Nanobody mutants against mouse RWD domain-containing protein 1

The target is the RWD domain of mouse RWD domain-containing protein 1: NELEALESIYPDSFTVLSESPPSFTITVTSEAGENDETVQTTLKFTYSEKYPDETPLYEIFSQENLEDNDVSDILKLLALQAEENLGMVMIFTLVTAVQEKLNEI

The starting nanobody, numbered sequentially rather than by an antibody scheme: EVKLVESGGGLVQPGGSLRLSCAASGGDSIVLRMGWYRQTPGKQRDLVADIRSSGSTNYGDSVKGRFTISRDNTKNTVYLQMNSLKPEDTAVYYCARLDVYVKTWLAELTEYWGQGTQVTVSS

The two are predicted to dock like this:
Amino acid sequence: NELEALESIYPDSFTVLSESPPSFTITVTSEAGENDETVQTTLKFTYSEKYPDETPLYEIFSQENLEDNDVSDILKLLALQAEENLGMVMIFTLVTAVQEKLNEI
Amino acid sequence: EVKLVESGGGLVQPGGSLRLSCAASGGDSIVLRMGWYRQTPGKQRDLVADIRSSGSTNYGDSVKGRFTISRDNTKNTVYLQMNSLKPEDTAVYYCARLDVYVKTWLAELTEYWGQGTQVTVSS
């Protein structure tokens, strides 16, 4: 159900890597800035056995135009947000938080 | 290295109260959550209560309304106020803390556990 929703929400950026356990990527690109420059990251999520009662496994799969500190900040954001959302499907919330972070860079 | 020091356990009559505290020392990581689990012999550890970085709290069903988790201004010490204690609350109570360490492209989650403090509720 969540995977179907994510595919609908992110039709061009959602890619399934595995069905068992469910694993997929979502690519997030910042809004274009004043110079048409963007930053981009591809987030990989893997459902843990007890998801959403446990956090998903998350990692930065790839990125463009981000500095090391930005990557570290994204991982911190994901860790904090995932813990806040235990008990509820959370991928949209996590991706939205990352989108907002990227737009501030 | 993070170390957790628990205090406040002991023997209490049914209906009584105890306050557990857990002080953390060391570390320069980000704290994701901190709280208590309890265990009786032969059983798995069960969540009692935790408090997350935001201040949001979560409670096990059997303790809702009776126990309250809180933390101090530094967020290095958490407290468990246990009221209306029942014999079923008898257990070893463990302080636990989940941290994230982030370096460049690596996020590592680490759990820290205290040594446990005995709480016994008996006539």

Every structure and binding outcome here is a computed prediction, not a measurement.

1. Q: In the starting nanobody, our first working design, S56 in CDR2 hydrogen-bonds to target E84, and V102 in CDR3 rests against target S72, L75 and K76. Is the target predicted to be bound less tightly after S56W/V102Y? A: Yes, less tightly. The mutant has no reliable modelled pose. Either ring may be too bulky, but their effects cannot be separated, and both are dropped.

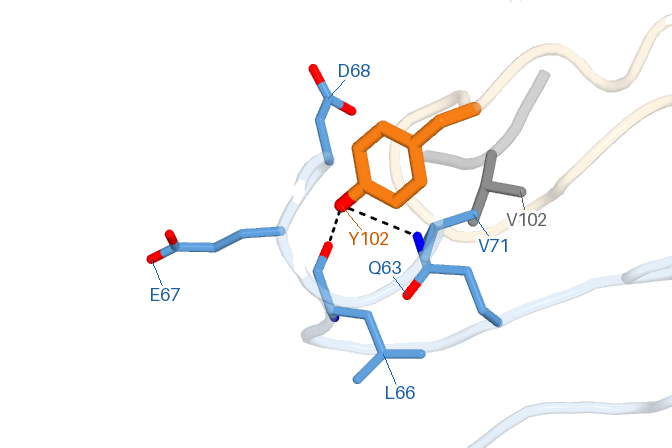
V102Y near target Q63, D68 and V71, with the old binder laid onto the new pose (old side chain gray, new one orange, target residues blue). Dashes in these pictures mark polar contacts in a single prediction; the text follows the consensus of the predictions, so the two can differ.

2. Q: Binder S53 in CDR2 only grazes target L80 and E84. Does S53M make a better or a worse predicted binder? A: A worse one, so serine stays. The placement is uncertain, though a long side chain may lack room here.

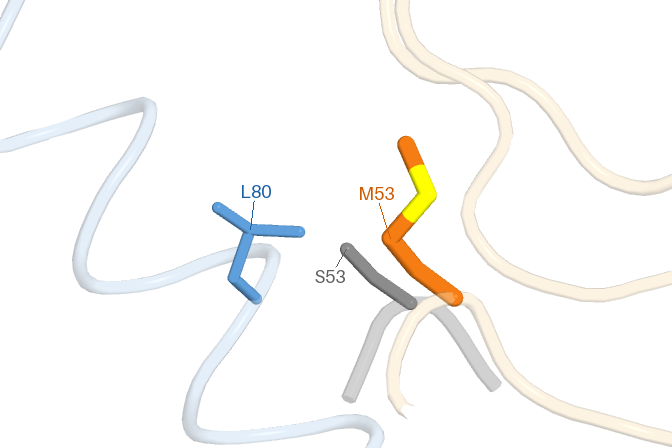
S53M beside target L80.

3. Q: In CDR1, binder L32 lies against target A79, L80 and E83, and binder R33 forms a salt bridge with that glutamate. Binder S56 bonds to target E84. How does L32F/R33K/S56R affect the computed favourability of binding? A: It goes down, and the mutant is set aside. Without a dependable pose, no contact explains the loss.

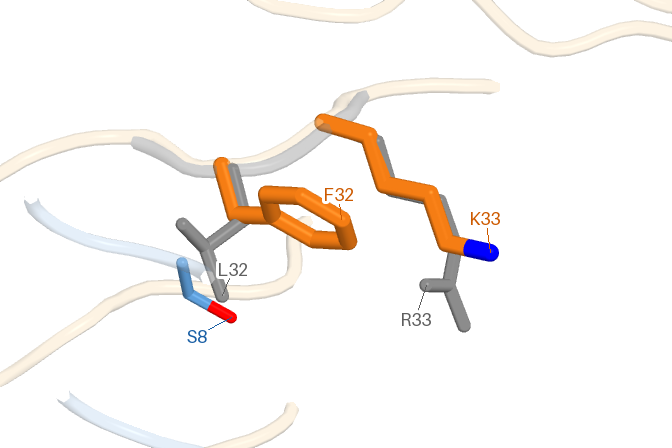
L32F/R33K with target S8, the old binder laid onto the new pose.

4. Q: Binder W105 in CDR3 covers target I60, S62, Q63 and V71. Is the W105Y mutant a stronger predicted binder than the working design? A: No, about equivalent, and it is not adopted. Where the tyrosine sits is unclear, but tryptophan seems to offer little advantage over a smaller ring.

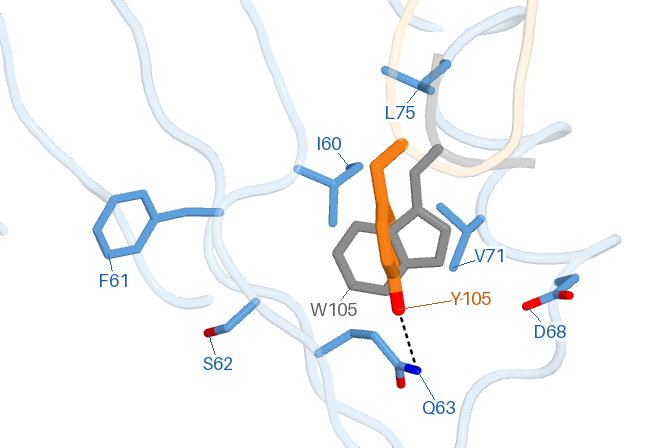
W105Y near target I60, S62, Q63 and V71.

5. Q: Binder L32 touches target A79, L80 and E83, while binder R33 pairs with the charge of target E83. Does L32I/R33L leave predicted binding unchanged? A: No, binding goes down, and the pair is discarded. No trustworthy pose emerges. Leucine cannot form a salt bridge, a plausible cause that this double mutant does not isolate.

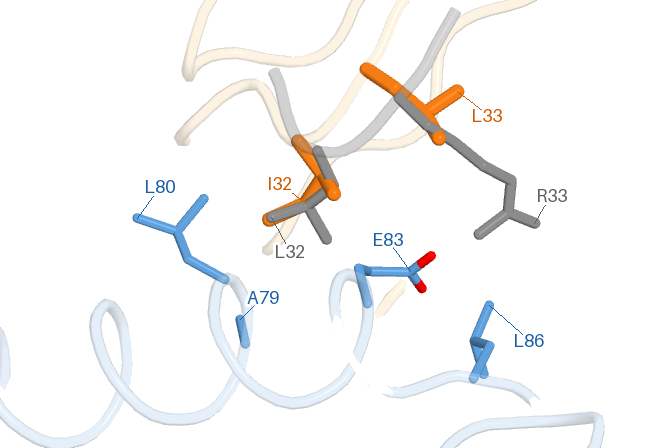
L32I/R33L beside target A79, L80 and E83.

6. Q: Binder R52 in CDR2 makes only faint contact with target E83, E84 and L86. Should we expect the target to be held less tightly after R52N? A: Yes, less tightly, so arginine stays. The new contacts are uncertain; a short polar side chain may simply fail to reach the target helix.

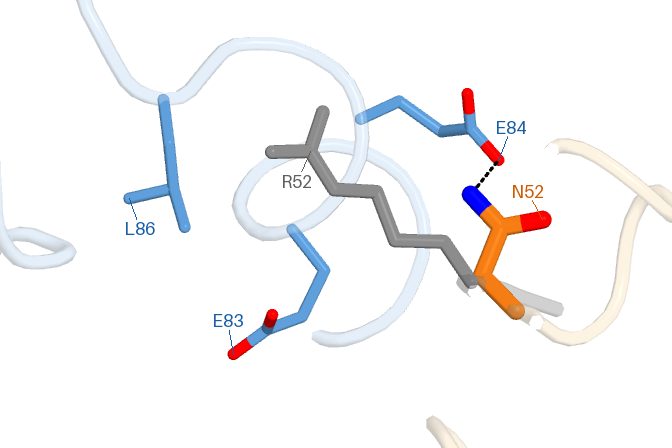
R52N near target E83, E84 and L86.

7. Q: Binder R52 skims target E83, E84 and L86, binder W105 covers the patch around target I60, and L109 in CDR3 brushes target Y58. Is R52F/W105Y/L109R predicted to bind better or worse? A: Neither; it stays comparable, and the working design stands. The pose is unresolved, and the mutations could be individually neutral or cancel out.

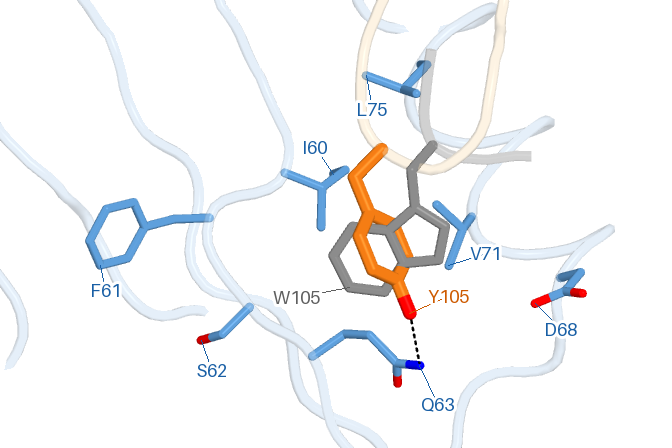
W105Y in the triple mutant, near target I60, Q63 and V71.

8. Q: Binder W105 spreads its rings over target I60, S62, Q63 and V71. What does W105T do to the modelled favourability of binding? A: It is essentially unaffected, and threonine is not kept. Although the pose is doubtful, tolerance of so small a residue suggests that the tryptophan's broad contact contributes little.

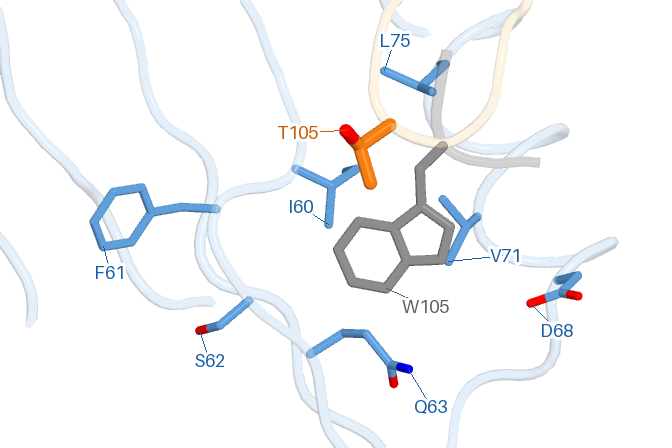
W105T near target I60, S62, Q63 and V71.

9. Q: Binder I30 in CDR1 leans on target K76, and binder W105 on target I60 and its surroundings. Is I30D/W105L predicted to bind more strongly than the working design? A: Yes, more strongly, and it becomes the working design. Binder D30 keeps the contact with target K76 and adds a salt bridge. Binder L105 nestles against target I60, and their backbones hydrogen-bond. Binder L106 gains contact with target E59, while binder A107 eases off target L75. Charge pairing and backbone bonding to the strand may both help, but neither mutation is tested alone.

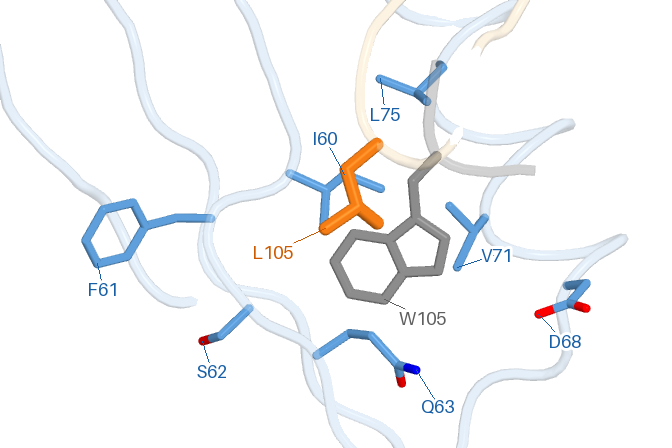
W105L near target I60, V71 and L75.

10. Q: Binder L32 now touches target A79 and L80, binder R52 forms a salt bridge with target E84, and L106 in CDR3 meets target E59. Does L32I/R52F/L106T leave computed binding unchanged? A: No, it goes up greatly, and all three mutations are carried forward. Binder I32 also reaches target E83, and binder F52 lies across target L80, E83 and E84. Binder T106 only grazes target E59 and L75, and binder S56 loses its bond to target E84. Closer nonpolar packing on the helix may outweigh the lost polar contacts. L32I and R52F both appear in earlier mutants that bring no gain, so context probably matters.

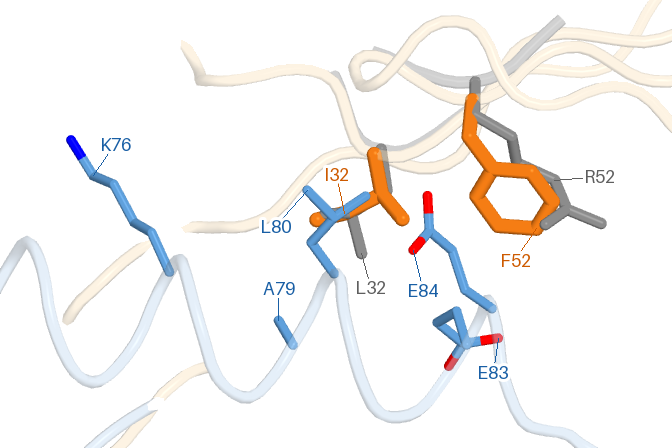
L32I/R52F against target A79, L80, E83 and E84.

11. Q: Binder S56 is now scarcely in contact with target E84. Is the target predicted to be bound less tightly after S56K? A: No, about equally tightly, and serine stays. The lysine lies along target E84 and hydrogen-bonds to its backbone, but the cost of immobilising a flexible side chain may offset this.

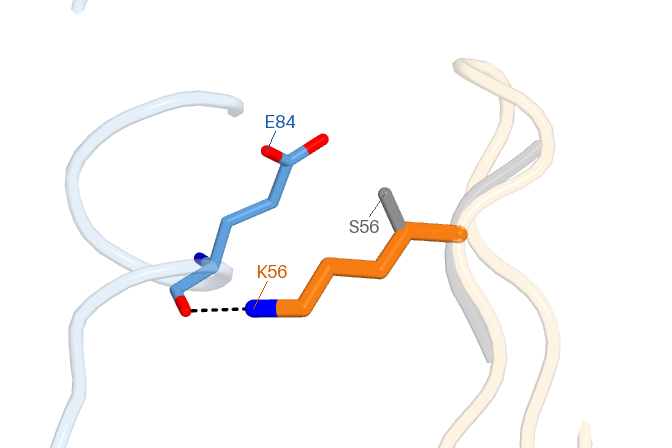
S56K beside target E84.

12. Q: Binder I32 fits against target A79, L80 and E83. Binder T106 lightly touches target E59 and L75, as binder L109 does target Y58, A79 and E83. Does I32L/T106S/L109R give a better or a worse predicted binder? A: A slightly worse one, which is not kept. Binder L32 loses contact with target E83, and binder S106 remains peripheral. Binder R109 adds a hydrogen bond to target T55 and a salt bridge with target E83. These polar gains may not repay the lost packing, though no single mutation can be blamed.

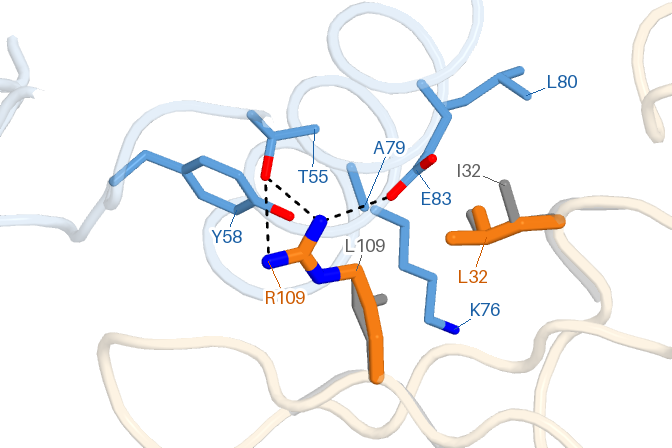
I32L/L109R with target T55, Y58, A79, L80 and E83.

13. Q: Binder S56 sits at the fringe of target E84, and A107 in CDR3 just reaches target Y58 and L75. How is the predicted favourability of binding affected by S56K/A107V? A: It is about the same, so neither is retained. Binder K56 again engages target E84, binder V107 presses on target Y58 and L75, and binder T106 bonds to the backbone of target Y58. Since S56K alone is neutral, valine apparently adds little too.

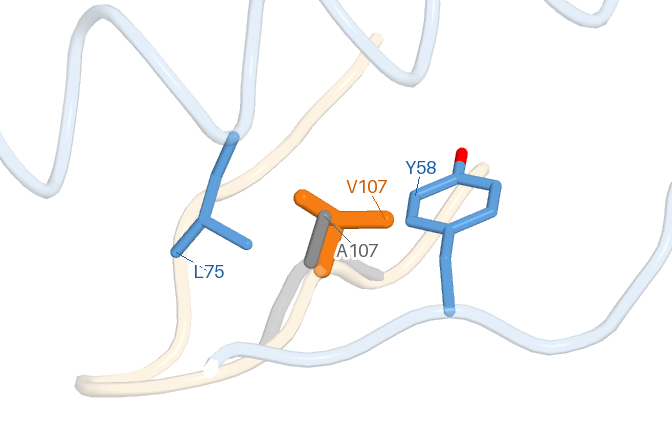
A107V beside target Y58 and L75.

14. Q: Binder T104 in CDR3 makes marginal contact with target V71 and L75. Is the T104G mutant a stronger predicted binder than the working design? A: Yes, slightly stronger, and it takes over as the working design. Glycine grazes the same residues, so contacts do not explain the gain. Its backbone freedom may let the loop settle more easily.

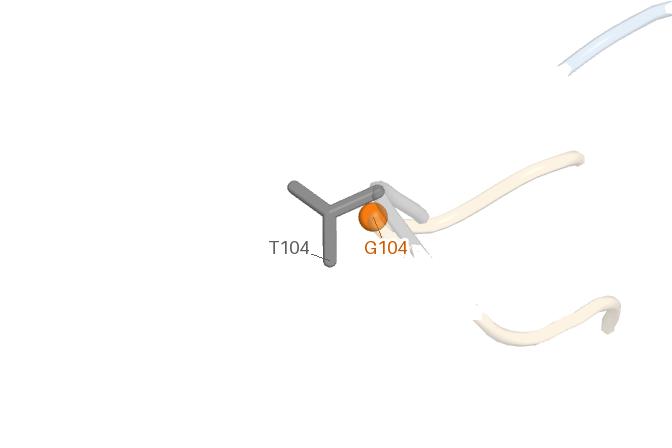
T104G, with no target residue close enough to be drawn.

15. Q: Binder F52 lies over target L80, E83 and E84. Does F52Y leave modelled binding unchanged? A: Yes, essentially unchanged, and phenylalanine stays. Tyrosine keeps that packing and hydrogen-bonds to the backbone of target E83, while binder S56 regains its bond to target E84. The shared ring seems to matter most, with the new bonds perhaps just replacing bonds to water.

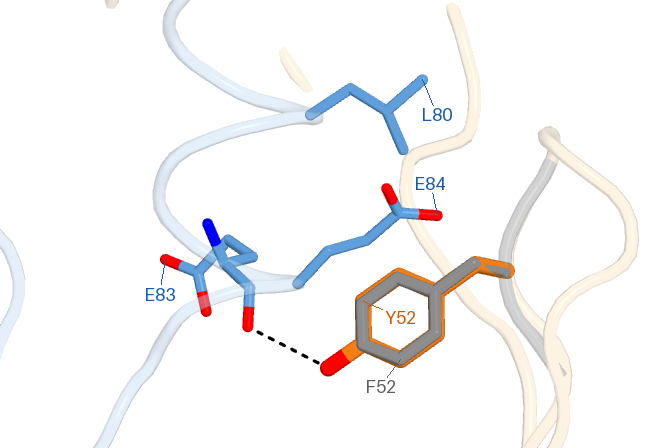
F52Y against target L80, E83 and E84.

16. Q: Binder L109 now rests on target E83. Is the target expected to be bound less tightly after L109Y? A: Yes, less tightly, so leucine stays. The tyrosine touches target Y58, A79 and E83, hydrogen-bonding to Y58 and the A79 backbone. These added contacts do not account for the loss; the ring may crowd the site or bury polar groups at a cost.

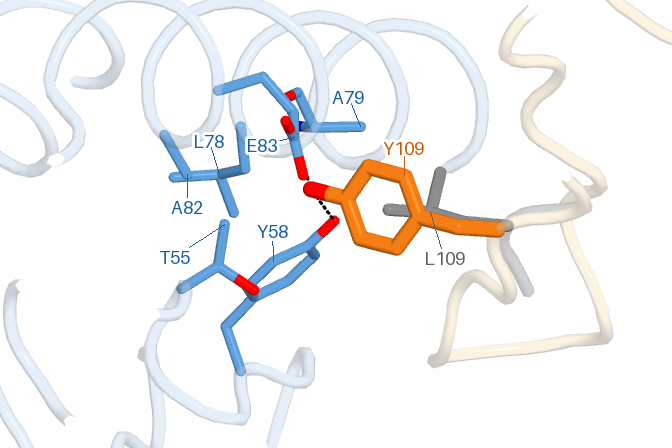
L109Y among target Y58, A79, A82 and E83.

17. Q: Binder L105 holds target I60 through packing and a bond between their backbones. Does L105M make a better or a worse predicted binder? A: Neither; it stays comparable, and leucine is retained. Methionine preserves both interactions and reaches target V71, and binder S56 again bonds to target E84. As with tryptophan, the extra reach seems to bring little.

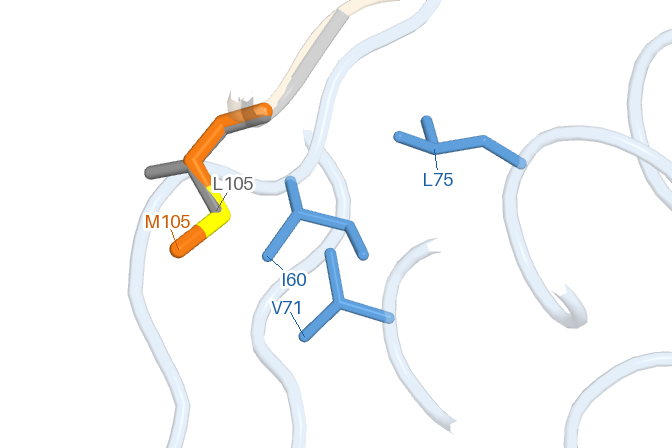
L105M near target I60, V71 and L75.

The best design overall carries I30D/L32I/R52F/T104G/W105L/L106T and is predicted to bind far better than the start: EVKLVESGGGLVQPGGSLRLSCAASGGDSDVIRMGWYRQTPGKQRDLVADIFSSGSTNYGDSVKGRFTISRDNTKNTVYLQMNSLKPEDTAVYYCARLDVYVKGLTAELTEYWGQGTQVTVSS

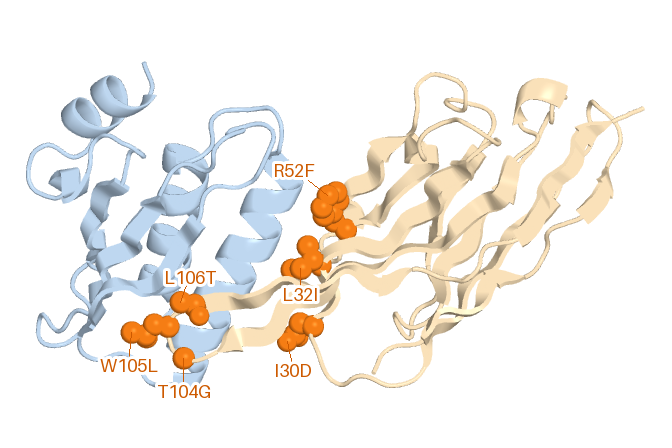
The final complex, with the target pale blue, the binder pale orange and the side chains that differ from the start as orange spheres.

What does this target want from a binder? The predictions favour close packing along the helix that carries target S72 to E84, supported by matching charges. Binder D30 offers an acid to target K76, binder R33 a base to target E83, and binder S54 a hydrogen bond to target E84. Binder I32, L98, V100, V102 and L109 supply aliphatic packing, and position 52 suits an aromatic ring, either phenylalanine or tyrosine. Support for D30, I32 and F52 over the starting residues comes only from combined mutations.

At the target strand, the predictions favour leucine or methionine at binder position 105, with its backbone bonded to target I60. Binder T106 lies against target E59, and glycine at binder position 104 helps slightly.

They disfavour methionine at binder position 53, asparagine at 52 and tyrosine at 109. Mutants that replace binder R33 or enlarge V102 also fare worse, though always alongside other changes. Extra contacts from binder K56, V107 or M105 bring no clear predicted gain, so touching more of this target is not in itself an improvement.